The target was a DUF2442 domain-containing protein from a Myxococcales bacterium, and the binder was a nanobody, a single antibody domain that reaches its target mainly through three loops, CDR1 to CDR3. Every structure here was modelled and every verdict on binding came from a predicted interface, not from an experiment. Both chains are numbered sequentially from their first residue.

Target sequence: MTDEPLAPEQRDHQGRLMLHLSPSTDRYFLRRTGEKLELELGAEAKDRFTSPSDVFWDYVVRDQGLSLYWERESGLWLVAGDASDENEAQLRSLAPRLRQHLNPERTA

Starting binder sequence: EVQLVESGGGLVQTGDSLRLSCAASGSTSGFYTEAWFRQAPGKQRELVARVSLTGRTSYADFAKVRFTISRDTAKQTVYLQMSSLRPEDTAVYYCAVYQSFKEYWGQGTQVTVSS

The predicted pose of the binder on its target:
Amino acid sequence: MTDEPLAPEQRDHQGRLMLHLSPSTDRYFLRRTGEKLELELGAEAKDRFTSPSDVFWDYVVRDQGLSLYWERESGLWLVAGDASDENEAQLRSLAPRLRQHLNPERTA
Amino acid sequence: EVQLVESGGGLVQTGDSLRLSCAASGSTSGFYTEAWFRQAPGKQRELVARVSLTGRTSYADFAKVRFTISRDTAKQTVYLQMSSLRPEDTAVYYCAVYQSFKEYWGQGTQVTVSS
Repeated sequence: MTDEPLAPEQRDHQGRLMLHLSPSTDRYFLRRTGEKLELELGAEAKDRFTSPSDVFWDYVVRDQGLSLYWERESGLWLVAGDASDENEAQLRSLAPRLRQHLNPERTA
Repeated sequence: EVQLVESGGGLVQTGDSLRLSCAASGSTSGFYTEAWFRQAPGKQRELVARVSLTGRTSYADFAKVRFTISRDTAKQTVYLQMSSLRPEDTAVYYCAVYQSFKEYWGQGTQVTVSS
């Protein structure tokens, strides 16, 4: 378990927004986030890629793509499917809800 | 589709330095992550170093002090700078890219370190 602060937002090489969801590298957080997306937030699961160092789970939510991305160095991230303003707005709307889901004991 | 070509391998002496290059071509846009692996005869392929999607680097214990991975996005090339080479570093070195649900691997470049 880690109490590390979340990393600042960043963009990948293609300008796609990346928002940190959890600094924990425990794969449990990936599973919990995927469940929330699928069961409560209307996400349609697409392809998955899994390796010891990287996991990508792709989704479509309201006709826009996004990915859950886990990396061994910094934990769990939400990644926009493209660099459009609409996709970024969706990402910024979802990330706080997913962060709260992953850390429900955090006081407001 | 991504094609990867490693270069820079060869026969060197203990204590030498060597820089491996991994040039990518045919990719549509951006890489998610890049890594170097190695495989010595009769051994399992093992991670040497990686650059994650967030730009963070990580290294196997044997590489942490002696090796540096870097990325040149303008050339779509990833490098592995190896210093203080030892005979146990002898292996085929592979670069790998993980993009859009696919792994792409190069053909490998041989590094041989003589004592």

In the modelled starting complex, CDR2 lay at the heart of the interface. The binder's Leu53 packed on the target's Asp12, Met18 and Tyr69, while Ser52 and Thr54 hydrogen-bonded to target Glu71. Arg50 formed salt bridges with target Asp54 and Glu73, and Ser58 hydrogen-bonded to Glu73. From CDR1, Tyr32 met target Arg16 and Phe56, and Thr33 hydrogen-bonded to Asp54. From CDR3, Tyr98 and Glu103 packed on target Phe49, and Phe101 lay against Asp47 and Asp58. The surface thus offered the binder both greasy patches and many acidic groups. This design was the first template.

Candidate 1: positions 29, 33 and 103

The annotation for Ser29 to Arg, Thr33 to Gln and Glu103 to Tyr read: probably a worse binder, by prediction. The template stayed. Ser29 had only grazed target Gln14, but Thr33 had hydrogen-bonded to Asp54 and Glu103 had packed on Phe49. The model could not place the new side chains reliably, so the loss could not be assigned to any one of them.

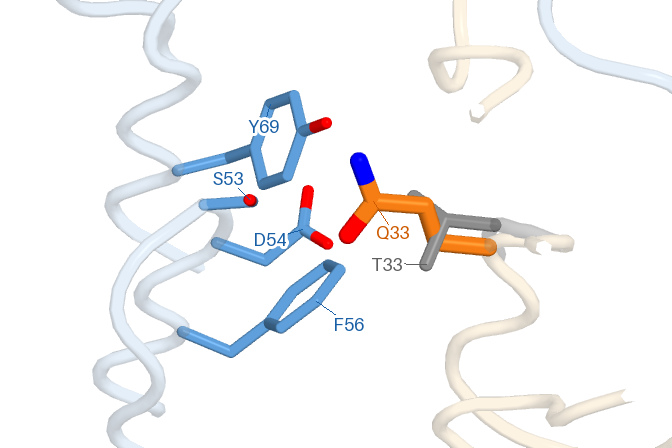
Thr33 to Gln, laid onto the earlier design's pose, with the old side chain in gray, the new one in orange and target residues Ser53, Asp54, Phe56 and Tyr69 in blue. Only one of the repeated predictions is pictured each time, with dashes for its possible hydrogen bonds; the text follows the consensus of the predictions, so the two can differ.

Candidate 2: positions 30 and 53

Should Gly30 to Ile and Leu53 to Phe be made, recognition of the target was predicted to deteriorate greatly. The template was kept. Gly30 had lightly touched target His13 and Gln14; Leu53 had packed on Asp12, Met18 and Tyr69, with its backbone hydrogen-bonded to Tyr69. Phe is also hydrophobic but larger, and may have suited the space less well, though the pose was too uncertain to show it.

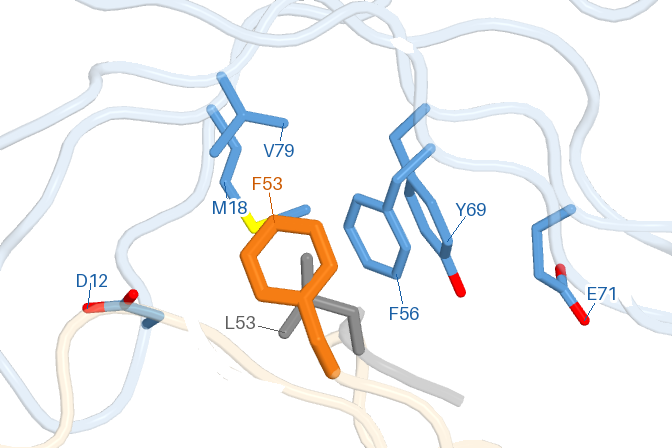
Leu53 to Phe, with target residues Asp12, Met18, Phe56, Tyr69, Glu71 and Val79.

Candidate 3: positions 32, 52 and 101

The short version for Tyr32 to Thr, Ser52 to Asn and Phe101 to Gly: likely worse binding, as computed. The template stood. Tyr32 had hydrogen-bonded to target Arg16 and packed on it and Phe56, Ser52 had hydrogen-bonded to Glu71, and Phe101 had packed on Asp47 and Asp58. Two aromatic rings were given up at once, a plausible cost, but no dependable pose emerged to separate the three effects.

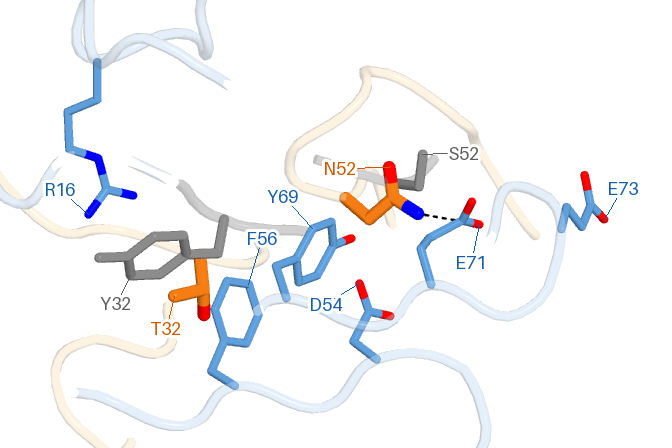
Ser52 to Asn and Tyr32 to Thr, with target residues Arg16, Asp54, Phe56, Tyr69, Glu71 and Glu73.

Candidate 4: positions 52 and 101

The complex between the target and the variant carrying Ser52 to Asn and Phe101 to Tyr was predicted to bind less tightly than the template, which was retained. Ser52 had supplied the hydrogen bond to target Glu71, and Phe101 the packing on Asp47 and Asp58. Tyr kept the aromatic ring and added a hydroxyl, yet the new contacts could not be modelled with confidence, leaving the two substitutions' shares unresolved.

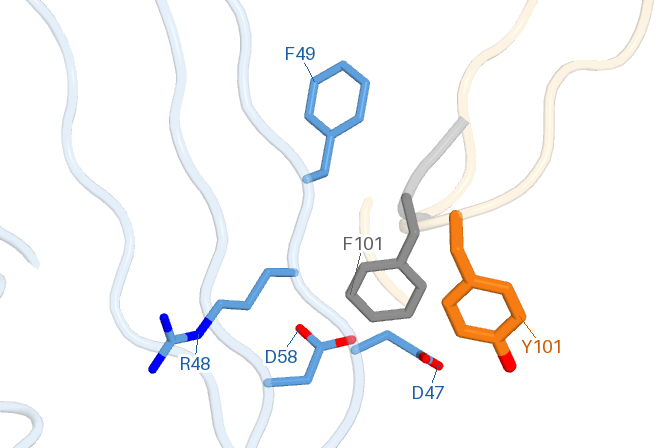
Phe101 to Tyr, with target residues Asp47, Arg48, Phe49 and Asp58.

Candidate 5: position 52

Carrying Ser52 to Asn alone, the binder was expected to attach to the target much less firmly, and the template remained in place. Here the substitution stood by itself, so the predicted loss belonged to it. Ser52 had hydrogen-bonded to target Glu71. Asn is also polar, but bulkier, which may have disturbed this small contact; the uncertain pose left that as an inference.

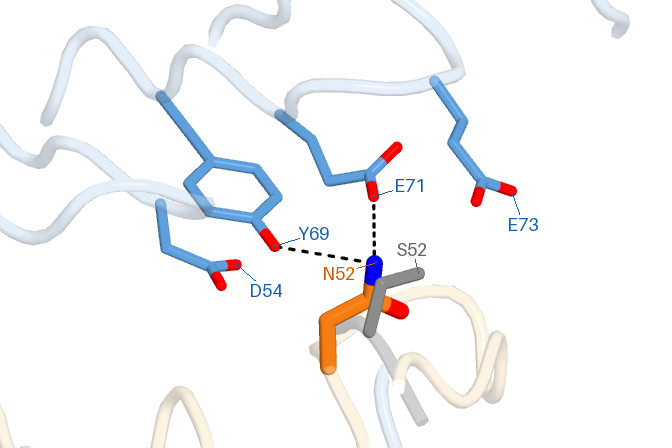
Ser52 to Asn, with target residues Asp54, Tyr69, Glu71 and Glu73.

Candidate 6: positions 53, 58 and 98

Leu53 to Tyr, Ser58 to Asp and Tyr98 to Phe were together classified, by prediction, as strongly affinity-reducing. The template was unchanged. Leu53 had packed on target Asp12, Met18 and Tyr69, Ser58 had hydrogen-bonded to Glu73, and Tyr98 had packed on Phe49. Asp58 would have brought a negative charge towards acidic Glu73, a likely source of repulsion, but the model gave no firm pose and the effects remained entangled.

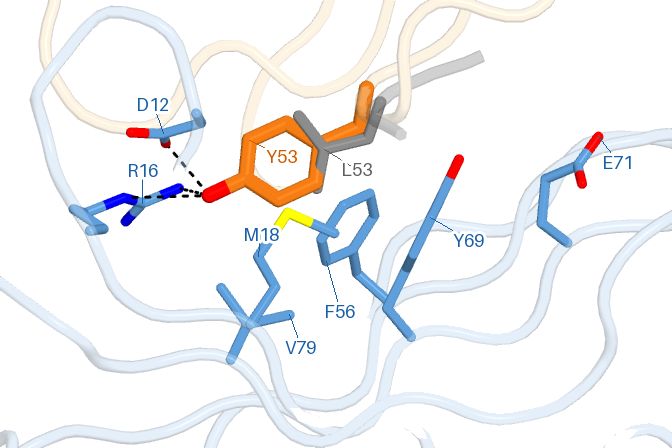
Leu53 to Tyr, with target residues Asp12, Arg16, Met18, Phe56, Tyr69, Glu71 and Val79.

Candidate 7: positions 50, 52 and 53

The annotation for Arg50 to Tyr, Ser52 to Asp and Leu53 to Arg read: probably a much worse binder, on the computed evidence. The template held. Arg50 had formed salt bridges with target Asp54 and Glu73, Ser52 had hydrogen-bonded to Glu71, and Leu53 had packed on Asp12, Met18 and Tyr69. The set removed a positive charge from an acidic area and placed a negative one near Glu71, which plausibly hurt. No reliable pose divided the blame.

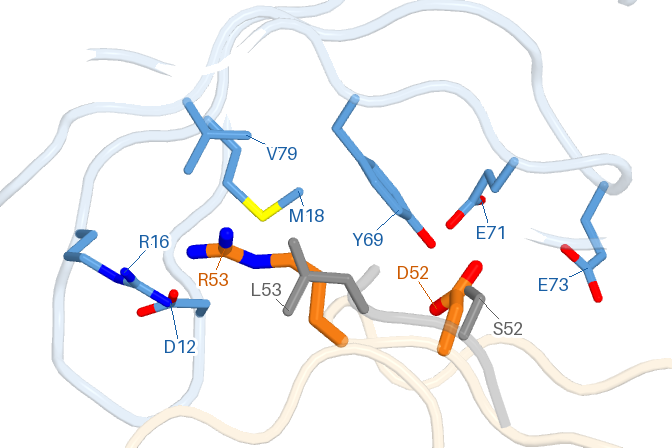
Ser52 to Asp and Leu53 to Arg, laid onto the earlier design's pose, with target residues Asp12, Arg16, Met18, Tyr69, Glu71, Glu73 and Val79.

Candidate 8: positions 98 and 101

Should Tyr98 to Leu and Phe101 to Arg be made, recognition of the target was predicted to improve greatly. Both were carried forward in a new template. Tyr98 had packed on target Phe49; Leu98 packed on Phe49, Asp54 and Phe56. Phe101 had rested on Asp47 and Asp58; Arg101 packed on Phe49 and Phe56, hydrogen-bonded to Ser67 and formed a salt bridge with Asp58. Thr33 lost its contacts with Asp54, and Leu53 its packing on Asp12. The new charge pairing probably helped, but the pair was not tested apart.

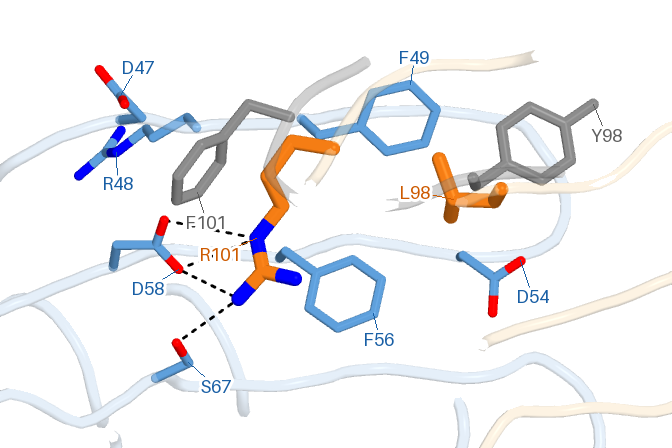
Phe101 to Arg and Tyr98 to Leu, with target residues Asp47, Arg48, Phe49, Asp54, Phe56, Asp58 and Ser67.

Candidate 9: positions 31, 99 and 103

The short version for Phe31 to Pro, Gln99 to Ser and Glu103 to Asp: likely better binding, as modelled. All three entered the template. Phe31 had only brushed target His13, whereas Pro31 packed on Arg16, Phe56, Ser67 and Val79. Ser99 and Asp103 made only slight contact with Phe49. The backbones of Thr28 and Gly30 gained hydrogen bonds to Arg16, and that of Tyr32 one to His13, while Ser58 lost its hydrogen bond to Glu73. The fuller CDR1 contact may explain the gain, though no single substitution was isolated.

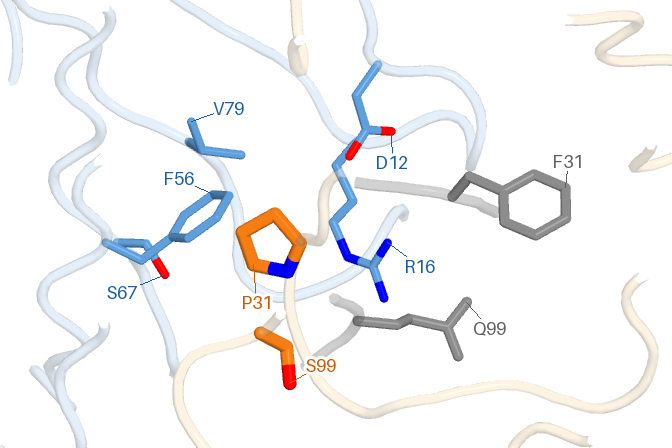
Phe31 to Pro and Gln99 to Ser, with the old binder laid onto the new pose and target residues Asp12, Arg16, Phe56, Ser67 and Val79.

Candidate 10: positions 33, 52 and 100

The complex between the target and the variant with Thr33 to Val, Ser52 to Asp and Ser100 to Arg was predicted to bind far less tightly than the template, which stayed. Thr33 had packed on target Phe56, Ser52 had hydrogen-bonded to Glu71, and Ser100 had packed on Asp47 and Arg48 while hydrogen-bonding to Asp58. Asp52 faced acidic Glu71 and Arg100 sat near basic Arg48, so like charges may have clashed. The pose was not secure enough to confirm it.

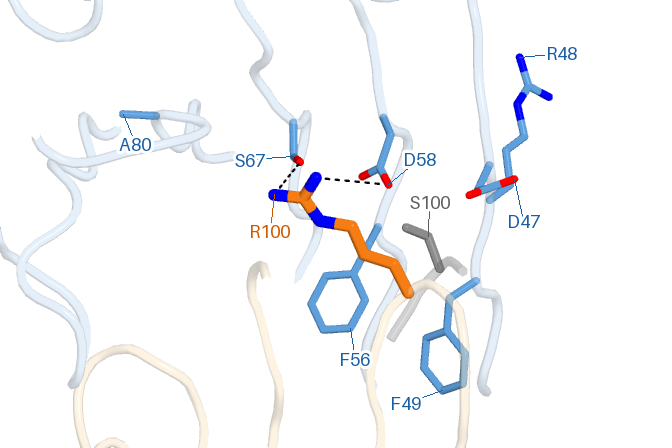
Ser100 to Arg, with target residues Asp47, Arg48, Phe49, Phe56, Asp58, Ser67 and Ala80.

Candidate 11: positions 58, 98 and 100

Carrying Ser58 to Asp, Leu98 to Met and Ser100 to Asn, the binder was expected to attach to the target much less firmly. The template was kept. Asp58 gained a salt bridge with target Arg72, and Asn100 kept the hydrogen bond to Asp58 while adding one to the backbone of Phe49. Met98, however, lost the steady packing on Phe49 that Leu98 had made. That loss may have contributed, but the contacts did not account for so large a drop.

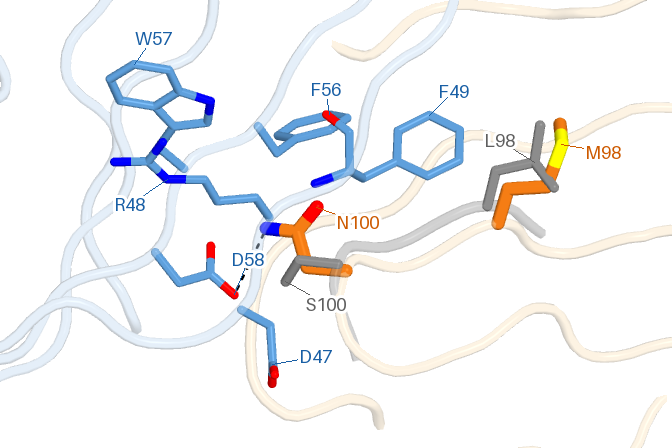
Ser100 to Asn and Leu98 to Met, with target residues Asp47, Arg48, Phe49, Phe56, Trp57 and Asp58.

Candidate 12: positions 50 and 100

Arg50 to Asn with Ser100 to Ile was classified, by prediction, as strongly affinity-reducing, and the template went on unaltered. Arg50 had formed salt bridges with target Asp54 and Glu73 and hydrogen-bonded to the backbone of Ser53, despite lying near the like charge of Arg72. Ser100 had hydrogen-bonded to Asp58. Uncharged Asn cannot form those salt bridges, and Ile cannot offer a side-chain hydrogen bond; either loss could have mattered.

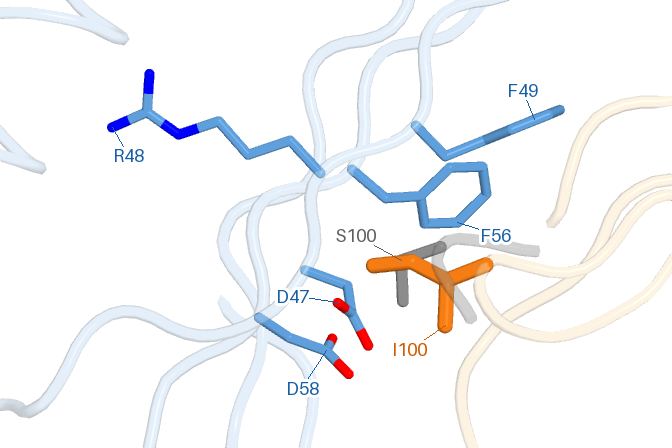
Ser100 to Ile, with target residues Asp47, Arg48, Phe49, Phe56 and Asp58.

Candidate 13: positions 30 and 53

The annotation for Gly30 to Ser and Leu53 to Ile read: probably a worse binder, by computation. The template was retained. Gly30's backbone had hydrogen-bonded to target Arg16, but Ser30 made only light contact there. Ile53 still packed on Met18 and Tyr69 and reached Phe56, yet lost Asp12, Val79 and the backbone hydrogen bond to Tyr69. The lost hydrogen bonds may have weakened the fit; the two positions were not separated.

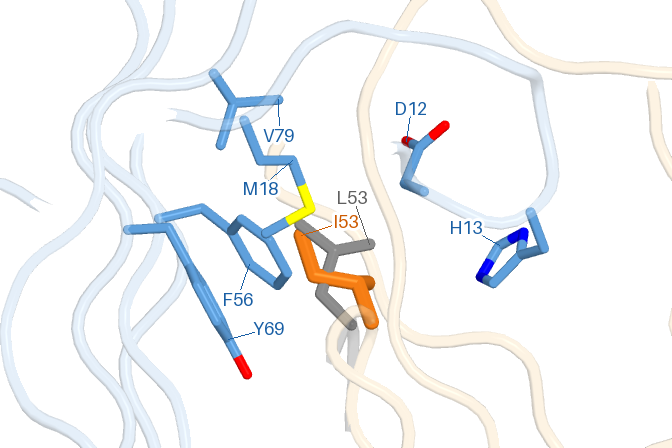
Leu53 to Ile, with target residues Asp12, His13, Met18, Phe56, Tyr69 and Val79.

Candidate 14: position 100

Should Ser100 to Val be made, recognition of the target was predicted to deteriorate. The template remained. Val100 packed on target Asp47, Arg48, Phe49, Phe56 and Asp58, a broader set than Ser100 had touched, but the hydrogen bond to Asp58 was gone. With this substitution alone, the likely lesson was that a polar group beside the acidic Asp58 was worth more than added greasy contact.

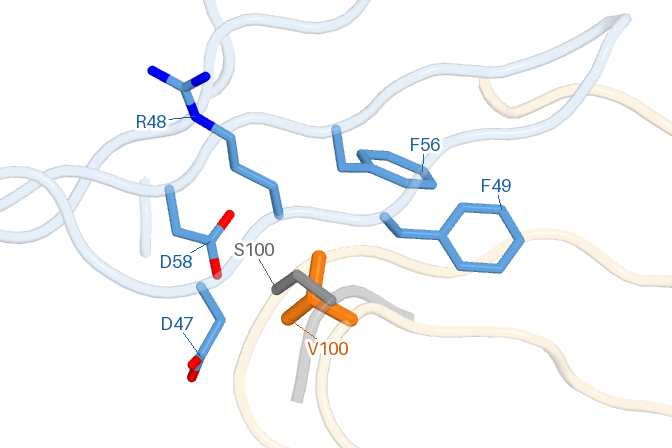
Ser100 to Val, with target residues Asp47, Arg48, Phe49, Phe56 and Asp58.

Candidate 15: positions 28 and 52

The short version for Thr28 to Leu and Ser52 to Pro: likely much worse binding, as predicted. The template stayed. Pro52 still packed on target Glu71 but lost the hydrogen bond Ser52 had made, since its side chain has no hydroxyl. The backbone of residue 28 switched its hydrogen bond from Arg16 to Gln14, and Arg50 exchanged its salt bridge with Glu73 for one with Glu71. The missing hydroxyl probably mattered, though Leu28 could have contributed.

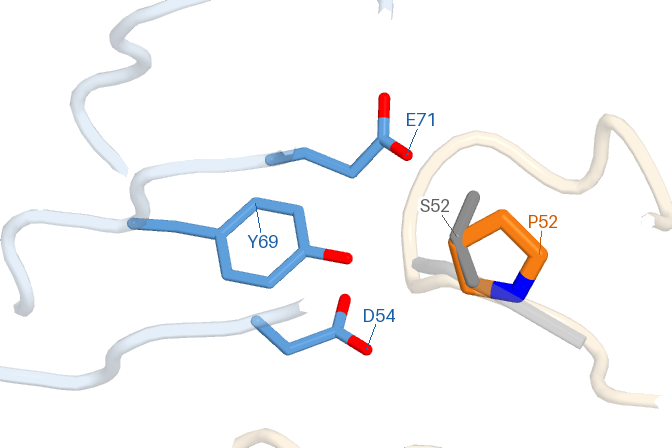
Ser52 to Pro, with target residues Asp54, Tyr69 and Glu71.

Candidate 16: positions 32 and 99

The complex between the target and the variant bearing Tyr32 to Asp and Ser99 to Gly was predicted to bind far less tightly than the template, which was kept. Tyr32 had packed on target His13 and Gln14 and hydrogen-bonded to both, to His13 through its backbone. Asp32 kept hydrogen bonds to the two residues but lost the packing. The missing aromatic ring may have been costly. Gly99, like Ser99, made only slight contact, yet its share was untested.

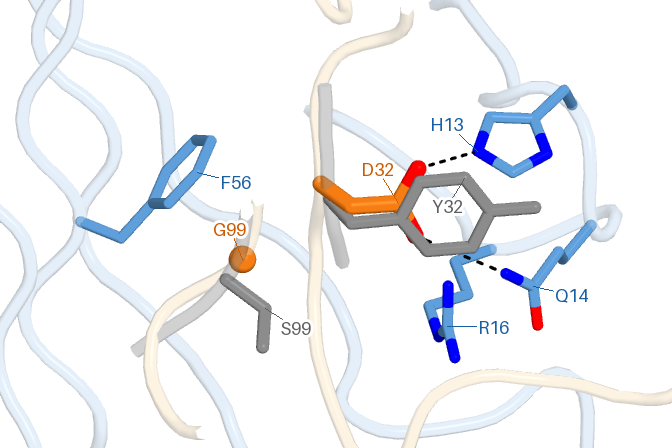
Tyr32 to Asp and Ser99 to Gly, with target residues His13, Gln14, Arg16 and Phe56.

Candidate 17: position 98

Carrying Leu98 to Phe, the binder was expected to attach to the target with about equal firmness, so the template was left as it was. Leu98 had packed on target Phe49, and Phe98 did the same. Both side chains are hydrophobic, which probably explains why one could stand in for the other. Arg50 also gained a hydrogen bond to Ser53, without a visible predicted benefit.

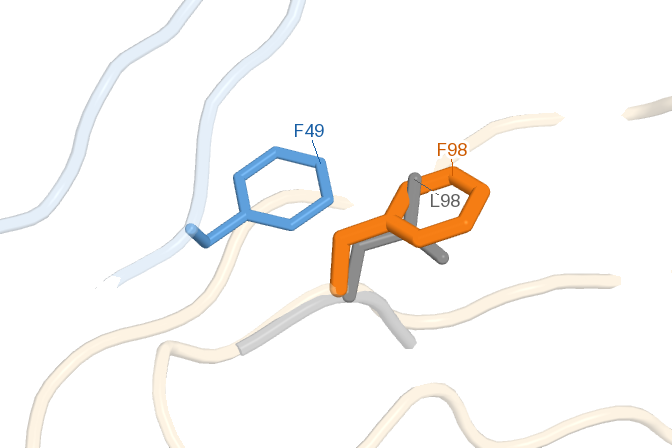
Leu98 to Phe, with target residue Phe49.

Candidate 18: position 33

Thr33 to Ile was classified, by prediction, as affinity-enhancing, and it was carried forward into the template. Thr33 had packed on target Phe56; Ile33 packed on both Phe56 and Asp54, and neighboring Glu34 gained a hydrogen bond to His13. Because the substitution was made alone, the predicted gain was its own. The larger hydrophobic side chain probably suited the aromatic face of Phe56.

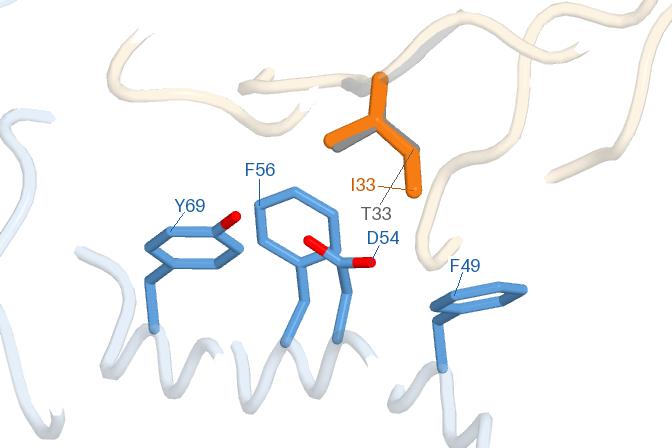
Thr33 to Ile, with target residues Phe49, Asp54, Phe56 and Tyr69.

Candidate 19: position 56

The annotation for Arg56 to Gln read: probably a neutral change, by prediction. The template was not replaced. Arg56 had formed a salt bridge with target Glu71 and packed on Glu73. Uncharged Gln56 kept only the packing, while Arg101 gained a salt bridge with Asp47. That new pairing may have offset the lost one.

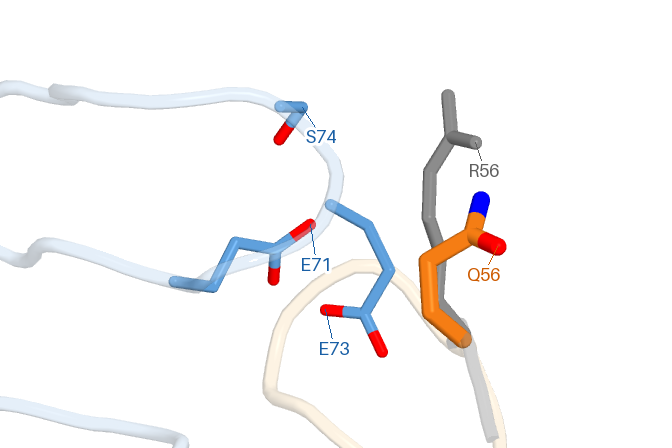
Arg56 to Gln, with target residues Glu71, Glu73 and Ser74.

The overall best was therefore the template from candidate 18, predicted to be far better than the starting design. It carried Pro31, Ile33, Leu98, Ser99, Arg101 and Asp103.

Final binder sequence: EVQLVESGGGLVQTGDSLRLSCAASGSTSGPYIEAWFRQAPGKQRELVARVSLTGRTSYADFAKVRFTISRDTAKQTVYLQMSSLRPEDTAVYYCAVLSSRKDYWGQGTQVTVSS

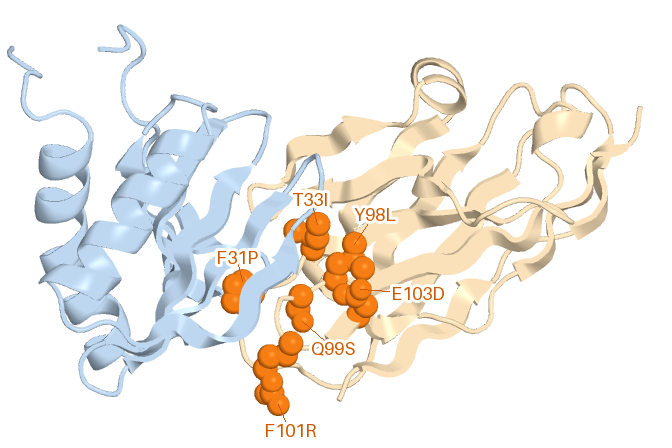
The whole final complex, with the target in pale blue, the binder in pale orange and the side chains that differ from the start as orange spheres.

What this target wants from a binder

The predictions favored a CDR2 core that was left alone. Position 52 called for a small hydroxyl side chain beside target Glu71: Asn failed by itself, and Asp and Pro failed in company. Position 53 favored Leu against Met18, Phe56 and Tyr69; Phe, Tyr, Arg and Ile all appeared in losing sets, though never alone. Arg50 suited acidic Asp54 and Glu73, and both sets that removed it fared far worse. Position 56 was more forgiving, accepting Arg or Gln.

In CDR1, the predictions favored a hydrophobic Ile33 against Phe56 and Asp54. Pro31 arrived in a favorable set, and an aromatic Tyr32 seemed worth keeping, since both sets that replaced it lost. In CDR3, position 98 favored a hydrophobic side chain on Phe49, with Leu and Phe equivalent. Ser100 was best kept for its hydrogen bond to Asp58, as the Val substitution showed. Arg101 suited the acidic Asp47 and Asp58, although its benefit was never separated from that of Leu98.

The main things to avoid were negative charge near Glu71 and Glu73, bulk at position 52, and trading the polar contact at position 100 for grease.